A phenylalanine in a surface loop sits at the heart of this site, with residues from both antibody chains gathered around it. It belongs to our target, an Imm11 family protein from Flavobacteriales.

The target: MKYYFLKHIINEGDIYIPFEYGDSITLLRDNKDSKLKKIPFVGKKETDYYAVTGHVISNHFKTFLELNTIPNIEFIPITFENKKKEELKAYAIKFTTTEDCIDPEKSDVVILLDTIREINKISFKKDFNMKFFLIKGYDYEIVVDNDMKEAMEKSNLKGISFTVIDENYKF

The starting antibody Fv: VH: QVQLQQSGAELARPGASVKLSCKASGYEAQWRAMQWLKQRPGQGLEWIGAIMITSQRTKFTQKFKDKATLTADKSSTTAYMQLSSLASEDSAVYYCARHNVDNLQLAYWGQGTTLTVSS VL: QAVVTQESALTTSPGETVTLTCRSSTGISLDSLFPNWVQEKPDHLFTGLIGGYQDQTPGVPARFSGSLIGDKAALIITGAQTEDEAIYFCALDDMNVRVFGGGTKLTVL

The two are predicted to dock like this:
Amino acid sequence: MKYYFLKHIINEGDIYIPFEYGDSITLLRDNKDSKLKKIPFVGKKETDYYAVTGHVISNHFKTFLELNTIPNIEFIPITFENKKKEELKAYAIKFTTTEDCIDPEKSDVVILLDTIREINKISFKKDFNMKFFLIKGYDYEIVVDNDMKEAMEKSNLKGISFTVIDENYKF
Amino acid sequence: QVQLQQSGAELARPGASVKLSCKASGYEAQWRAMQWLKQRPGQGLEWIGAIMITSQRTKFTQKFKDKATLTADKSSTTAYMQLSSLASEDSAVYYCARHNVDNLQLAYWGQGTTLTVSS
Amino acid sequence: QAVVTQESALTTSPGETVTLTCRSSTGISLDSLFPNWVQEKPDHLFTGLIGGYQDQTPGVPARFSGSLIGDKAALIITGAQTEDEAIYFCALDDMNVRVFGGGTKLTVL
Repeated sequence: MKYYFLKHIINEGDIYIPFEYGDSITLLRDNKDSKLKKIPFVGKKETDYYAVTGHVISNHFKTFLELNTIPNIEFIPITFENKKKEELKAYAIKFTTTEDCIDPEKSDVVILLDTIREINKISFKKDFNMKFFLIKGYDYEIVVDNDMKEAMEKSNLKGISFTVIDENYKF
Repeated sequence: QVQLQQSGAELARPGASVKLSCKASGYEAQWRAMQWLKQRPGQGLEWIGAIMITSQRTKFTQKFKDKATLTADKSSTTAYMQLSSLASEDSAVYYCARHNVDNLQLAYWGQGTTLTVSS
Repeated sequence: QAVVTQESALTTSPGETVTLTCRSSTGISLDSLFPNWVQEKPDHLFTGLIGGYQDQTPGVPARFSGSLIGDKAALIITGAQTEDEAIYFCALDDMNVRVFGGGTKLTVL
């Protein structure tokens, strides 16, 4: 079974949420009190993936996920605003579970503050089989299997790419 | 209201490493990224990268990806930058800075930390 | 990576209006790149002046304003004063990286 990290790709002119607002996105997704004004977006060309932190996606991507019946996710609507008061209506993906899916004897990761901070090697447990998920302790990049990767490519989702998770993957 | 307090001047030899610190104080310090910048004498500013204090995620200008390591202590709202394999071109004043909420304005700046790399 | 271009130097006199400009090599509209203006005074004293091309930092003198003029961001100093002699940097967000211009040295004589 091959697994891939879903990567956020920004091309020139693409809309994205500035990296510096990642913690603010998470605060809004989790419905915690905040005195923050609306979070800004940059760029003009809409894509389907706007930020890794908070897993911010377009309606097109949300609809794709709904049609593929992904378990254990919720979509939290968030509106972003640029300096001209133009609105970007998007969704943050909230994962209701994370997966204890790596083989501890065959993997080599560095954990800091309950998160995986370095990946020297990831091996998945033999019987693990999911299509779209987060690794427990790695609430950063979404993992997909090969079938999901192919389905996303056929749906022409923009602003994403895939990096295979094999013995040579380093983070 | 927001104050950024940087660590003191550093003197280092070529090939060594140094760890600089920047403590943020003020309301909501946990939710604002800490940005790091470099200024060599008589030259402009270079953006090194940023770290989100709570999530610990980092972003770098490509030039600094293998030179700088950013970490943070969420409980004290202190950010750290380690510079490795020091060379003469690493001699500079290093700043931390914070954006404000609405517009990526680099409103708040630390006082700077001078690093001198000499043999 | 985008190149951010500023005038290298400008000279003005007390009381005059001076305009500093900032443009990007990409041709992308600057209103979507969040132009910032930062002032460096002697002894490495940095102050954020303008963000989002027009929003003043609280406490910045009213003579500093920002706008967009054509394909450029502008910092306008209305009634320049001798203490405004400084280096002024423009910064833009380019695909999640902050990119600074070379800075404009303003001389007030």

All structures and binding effects here are computed, not measured, and may be mistaken. Numbering runs sequentially along each chain. H: and L: mark the heavy and light chains, and target residues, like that phenylalanine, F19, take no prefix. We compare each mutant with the reference, the best design so far.

## Mutant 1: CDR-H1 and H2

With H:Q30→T + H:M52→L, the modelled interface improves. Leucine keeps methionine's contacts with F19 and G22, trading D23 and T53 for E20, while threonine gives up only a glancing touch on D23. Nearby, H:Q35 gains a hydrogen bond to E20, and H:W31 leaves D23 and L27. We cannot divide the credit, and both edits enter the reference.

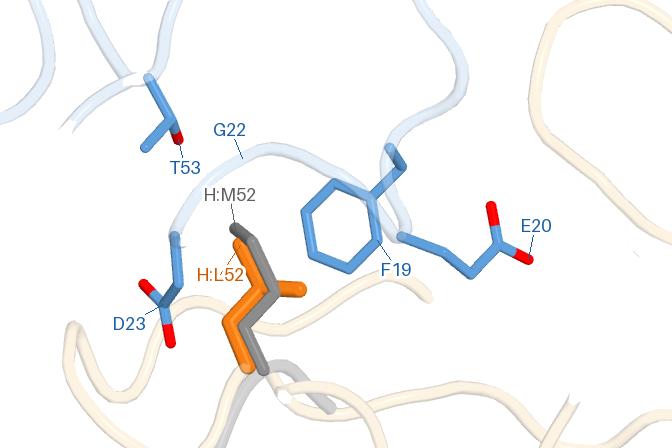
H:M52→L beside F19, E20 and G22, with the old side chain gray, the new one orange and target residues blue. These views use one predicted model apiece and draw its polar contacts as dashes; the description keeps to bonds found in a majority of the models.

## Mutant 2: CDR-L1 and L3

L:D31→P + L:N96→R is predicted to be severely damaging. The aspartate's salt bridges to K44 and K84 vanish, as do the asparagine's contacts with Y16, P18 and F19. Neither replacement finds a lasting partner, and the antibody shifts on the target.

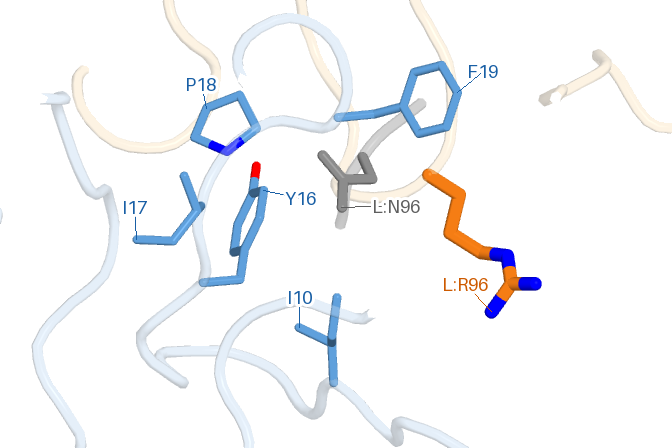
L:N96→R beside Y16, P18 and F19.

## Mutant 3: CDR-H2 and L1

H:L52→S + L:I28→Y scores far below the reference. The complex cannot be placed reliably, so we have no new contacts to read. Serine may be too small and polar to replace leucine against F19, but tyrosine could also disturb the spot where isoleucine meets E12.

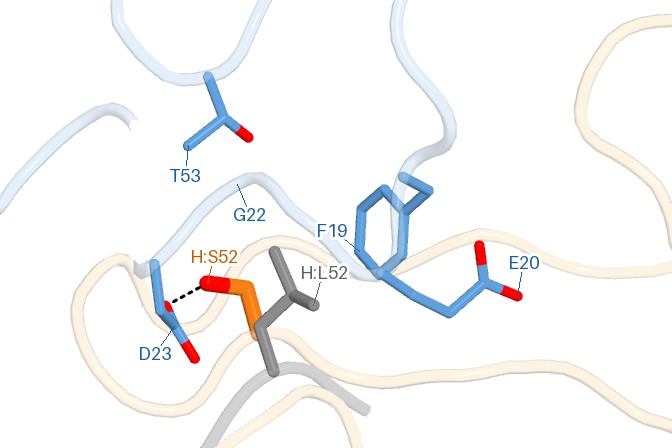
H:L52→S with F19, E20 and G22.

## Mutant 4: CDR-H1, L1 and L2

Predicted binding is stronger for H:R32→Y + L:L30→E + L:Y53→S. The arginine's salt bridge to D33 goes, and tyrosine only grazes D23, but neighboring H:W31 settles against Y21, D23 and S24. L:E30 adds a backbone hydrogen bond to K83, in a lysine-bearing loop that plausibly welcomes an acid. Neither residue at L:53 holds the target. All three edits carry forward.

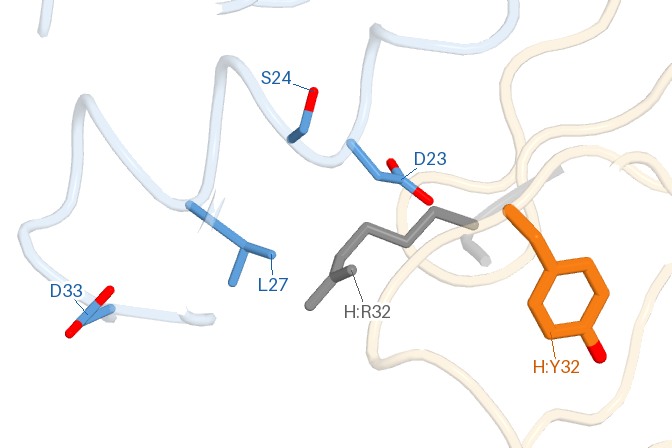
H:R32→Y near D23, S24 and D33.

## Mutant 5: CDR-H2

H:Q56→G is predicted to be tolerated. Glutamine merely brushes R117, so there is probably little to lose, though H:R57 also slips off T53. A tie like this leaves the reference unchanged.

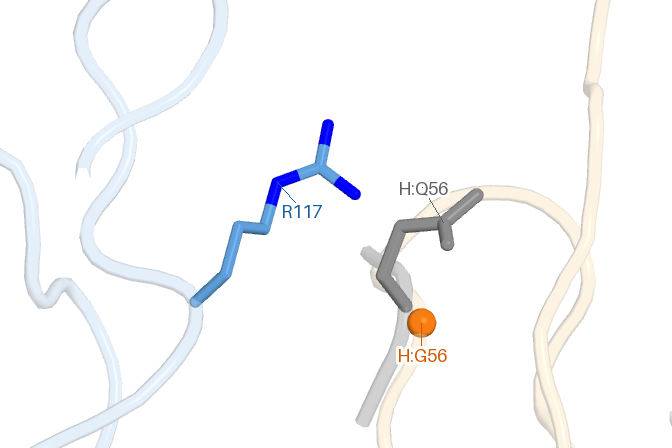
H:Q56→G near R117.

## Mutant 6: CDR-H3 and L1

H:D102→E + H:L104→F + L:S32→Q scores about level with the reference. Phenylalanine covers E20 and Y21 as leucine does, glutamine preserves the backbone hydrogen bond to K83, and H:102 loses only marginal contacts. H:V101 gains a bond to Y21 while H:W31 sheds packing, perhaps an even exchange.

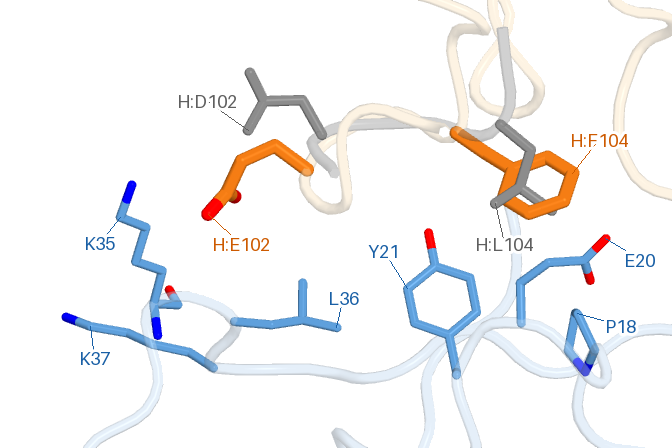
H:L104→F + H:D102→E near E20, Y21 and K37.

## Mutant 7: CDR-H1, H2 and L3

For H:W31→D + H:I53→P + L:N96→L, predicted binding hardly changes. Aspartate replaces tryptophan's broad packing with hydrogen bonds to S24, S34 and the K35 backbone, and H:53 stays at the fringe of D23. Leucine cannot make asparagine's bonds to the I17 and F19 backbone, yet it still lies against Y16, P18 and F19, and reaches I10.

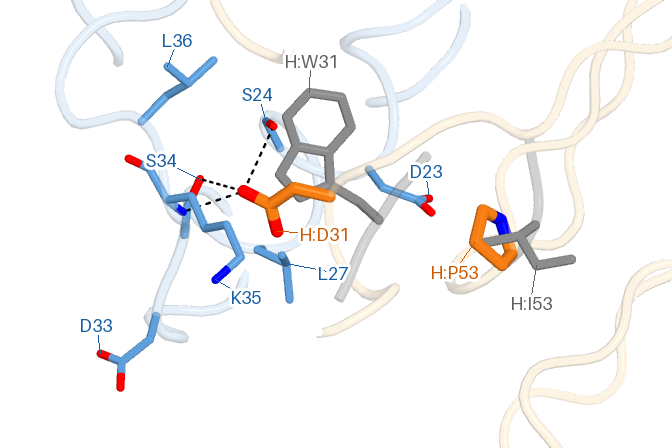
H:W31→D + H:I53→P near D23, S24, S34 and K35.

## Mutant 8: CDR-L1

L:S32→K is computed to be neutral. Lysine keeps the backbone bond to K83 and forms a salt bridge with E12, but L:D31 loses its own with K84. One ion pair may simply offset the other.

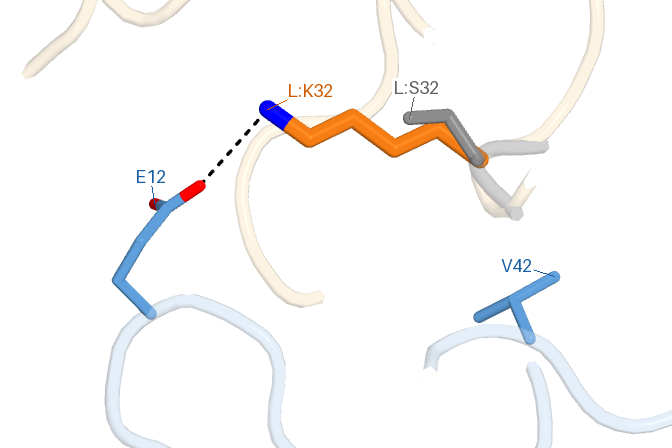
L:S32→K near E12 and V42.

## Mutant 9: CDR-H2

H:T54→R is predicted to be advantageous. Arginine retains threonine's packing and backbone bond at D23, then extends along the target helix, lying against L27, hydrogen bonding to T26 and pairing with D30. Those gains apparently outweigh the nearby positive charge of R29. Meanwhile H:W31 moves toward D33 and K35, and H:V101 bonds to Y21. This becomes our reference.

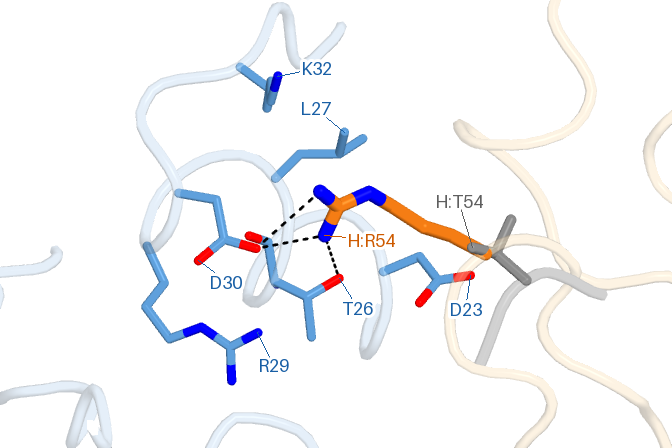
H:T54→R beside D23, T26, L27, R29 and D30.

## Mutant 10: CDR-H1 and H3

With H:W31→R + H:Q35→P + H:L104→F, the modelled interface deteriorates. Arginine stays against S34 and K35, but proline removes the hydrogen bond to E20, and phenylalanine misses P18. Since the same phenylalanine is tolerated in mutant 6, proline is a reasonable suspect, though nothing isolates it.

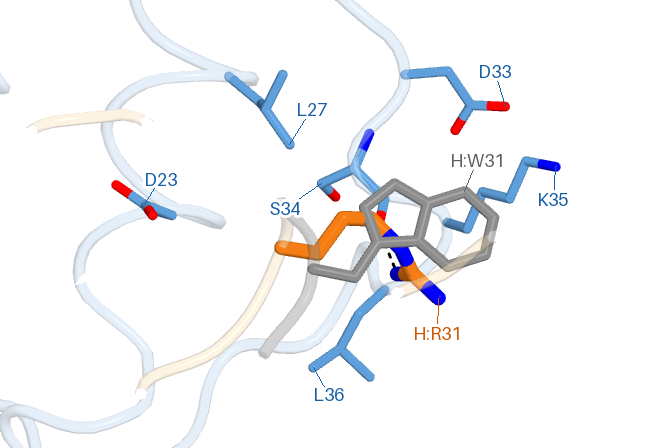
H:W31→R near L27, S34 and K35.

## Mutant 11: CDR-H1 and H2

H:A33→R + H:R57→V is computed to be highly unfavorable. The new arginine bonds to the E20 backbone, while the bonds from H:Q35 to E20 and H:V101 to Y21 disappear, suggesting crowding where alanine fits. Valine keeps F19 and Y140 but loses T53, so either edit may contribute.

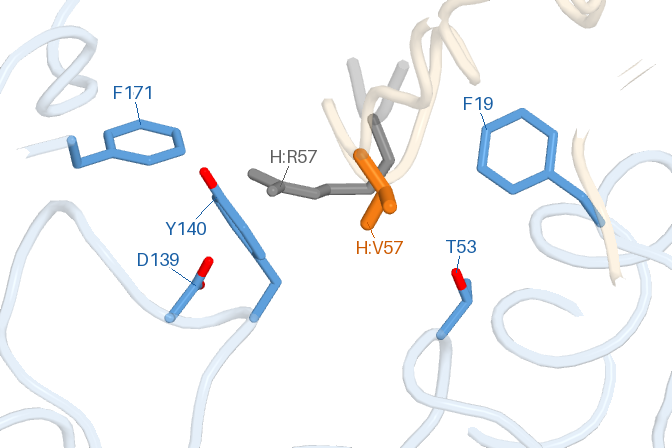
H:R57→V beside F19, T53 and Y140.

## Mutant 12: CDR-H2 and L1

Predicted binding is much weaker with H:L52→F + L:E30→L. Phenylalanine still meets F19, E20 and D23 but loses G22 and T53, and the backbone bond from H:I53 to D23 breaks. The ring may be too bulky here. Leucine at L:30 also forfeits glutamate's salt bridge to K84.

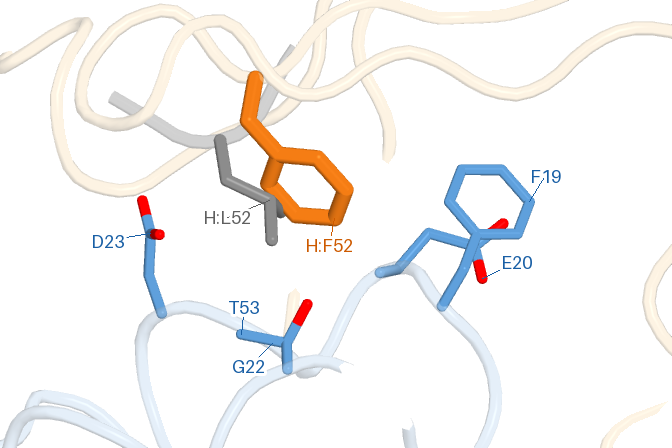
H:L52→F among F19, E20, G22, D23 and T53.

## Mutant 13: CDR-L3

L:N96→K scores below the reference. Asparagine nestles against Y16, P18 and F19 and bonds to the I17 and F19 backbone, whereas lysine keeps none of this. Recalling the arginine in mutant 2, we can infer that long, positive side chains suit this niche poorly.

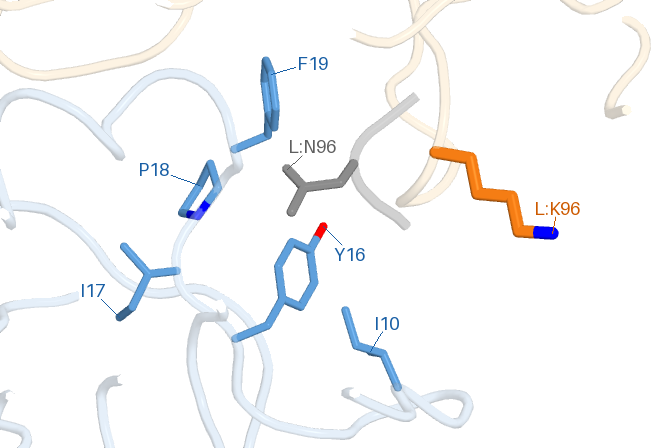
L:N96→K beside Y16, I17, P18 and F19.

## Mutant 14: CDR-L3

L:N96→G is predicted to be damaging. Only a faint contact with Y16 survives. With no charge introduced, the likely cost is an empty niche, which fits with leucine filling it and being tolerated in mutant 7.

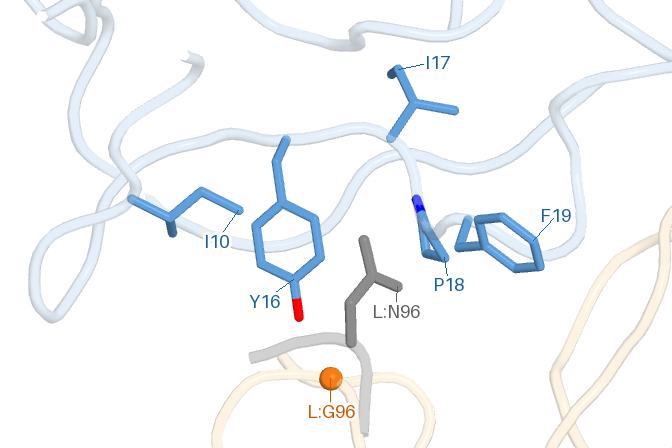
L:N96→G beside Y16, I17, P18 and F19.

## Mutant 15: CDR-L1

After L:D31→Y, the modelled interface is about as good as before. Both residues hydrogen bond to the G43 backbone, tyrosine through its own main chain. It also rests against K44 and K84, and the contacts do not explain why that brings no gain.

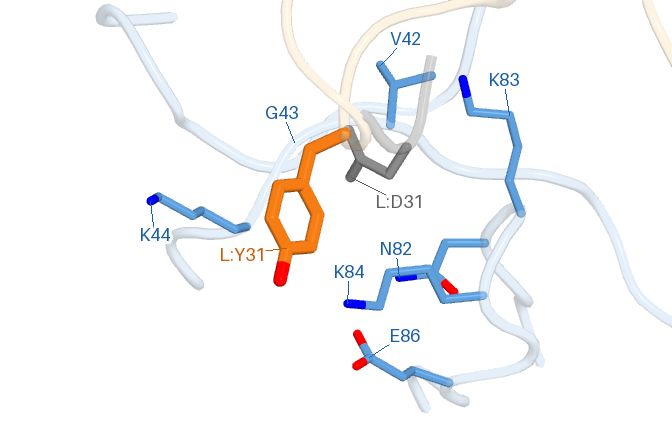
L:D31→Y near G43, K44 and K84.

## Mutant 16: CDR-L2

L:Q54→S scores on a par with the reference. A backbone hydrogen bond to K35 is lost, while neighboring L:S53 picks up a bond to K83, possibly compensating.

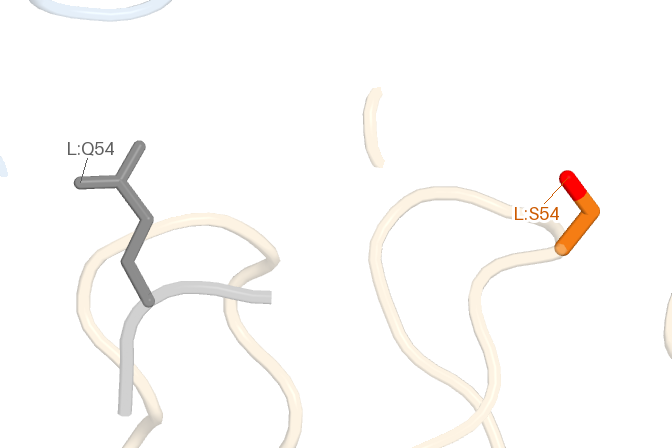
L:Q54→S, with the old binder overlaid on the new pose and no target residue close enough to draw.

## Mutant 17: CDR-H2

H:S55→H makes predicted binding far weaker. Histidine keeps serine's hydrogen bonds to D23 and adds contacts with T26 and T53, so its own contacts do not account for the drop. Its bulk may displace other residues, since bonds break between H:Q35 and E20, H:R54 and the T26 backbone, and H:W31 and the D33 backbone.

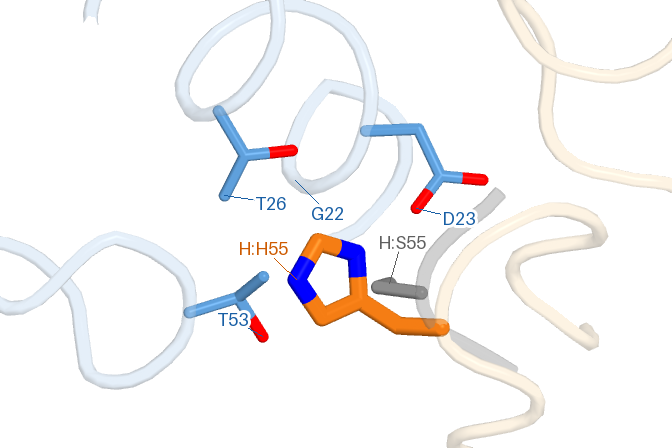
H:S55→H beside G22, D23, T26 and T53.

## What this target wants

The best design overall is mutant 9, which scores far above the start and carries H:Q30→T + H:R32→Y + H:M52→L + H:T54→R + L:L30→E + L:Y53→S.

Its sequence: VH: QVQLQQSGAELARPGASVKLSCKASGYEATWYAMQWLKQRPGQGLEWIGAILIRSQRTKFTQKFKDKATLTADKSSTTAYMQLSSLASEDSAVYYCARHNVDNLQLAYWGQGTTLTVSS VL: QAVVTQESALTTSPGETVTLTCRSSTGISEDSLFPNWVQEKPDHLFTGLIGGSQDQTPGVPARFSGSLIGDKAALIITGAQTEDEAIYFCALDDMNVRVFGGGTKLTVL

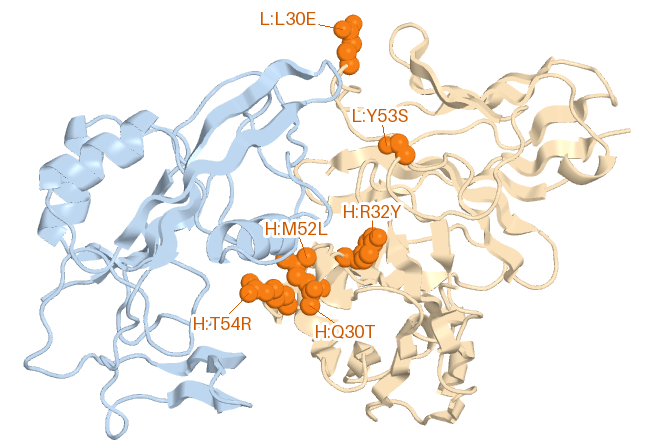
The whole final complex, with the target pale blue, the binder pale orange and side chains that differ from the start as orange spheres.

The predictions favor a close fit around the target stretch from Y16 to D23. That means leucine at H:52 against F19 and G22, a small serine at H:55 bonding to D23, and a medium, uncharged side chain at L:96, either asparagine or possibly leucine. H:A33 and H:Q35 meet E20, and a hydrophobic residue at H:104 covers Y21, though the evidence for these and for H:52 comes from combined edits.

Beyond that core, the clearest predicted gain is arginine at H:54, reaching along the helix to D30. Glutamate at L:30 near K83 and K84 also appears helpful, while H:56, L:32 and L:54 tolerate the changes tried. The predictions argue against histidine at H:55 and against glycine or a long positive side chain at L:96. With less certainty, they also disfavor serine or phenylalanine at H:52, arginine at H:33, and proline at H:35 or L:31.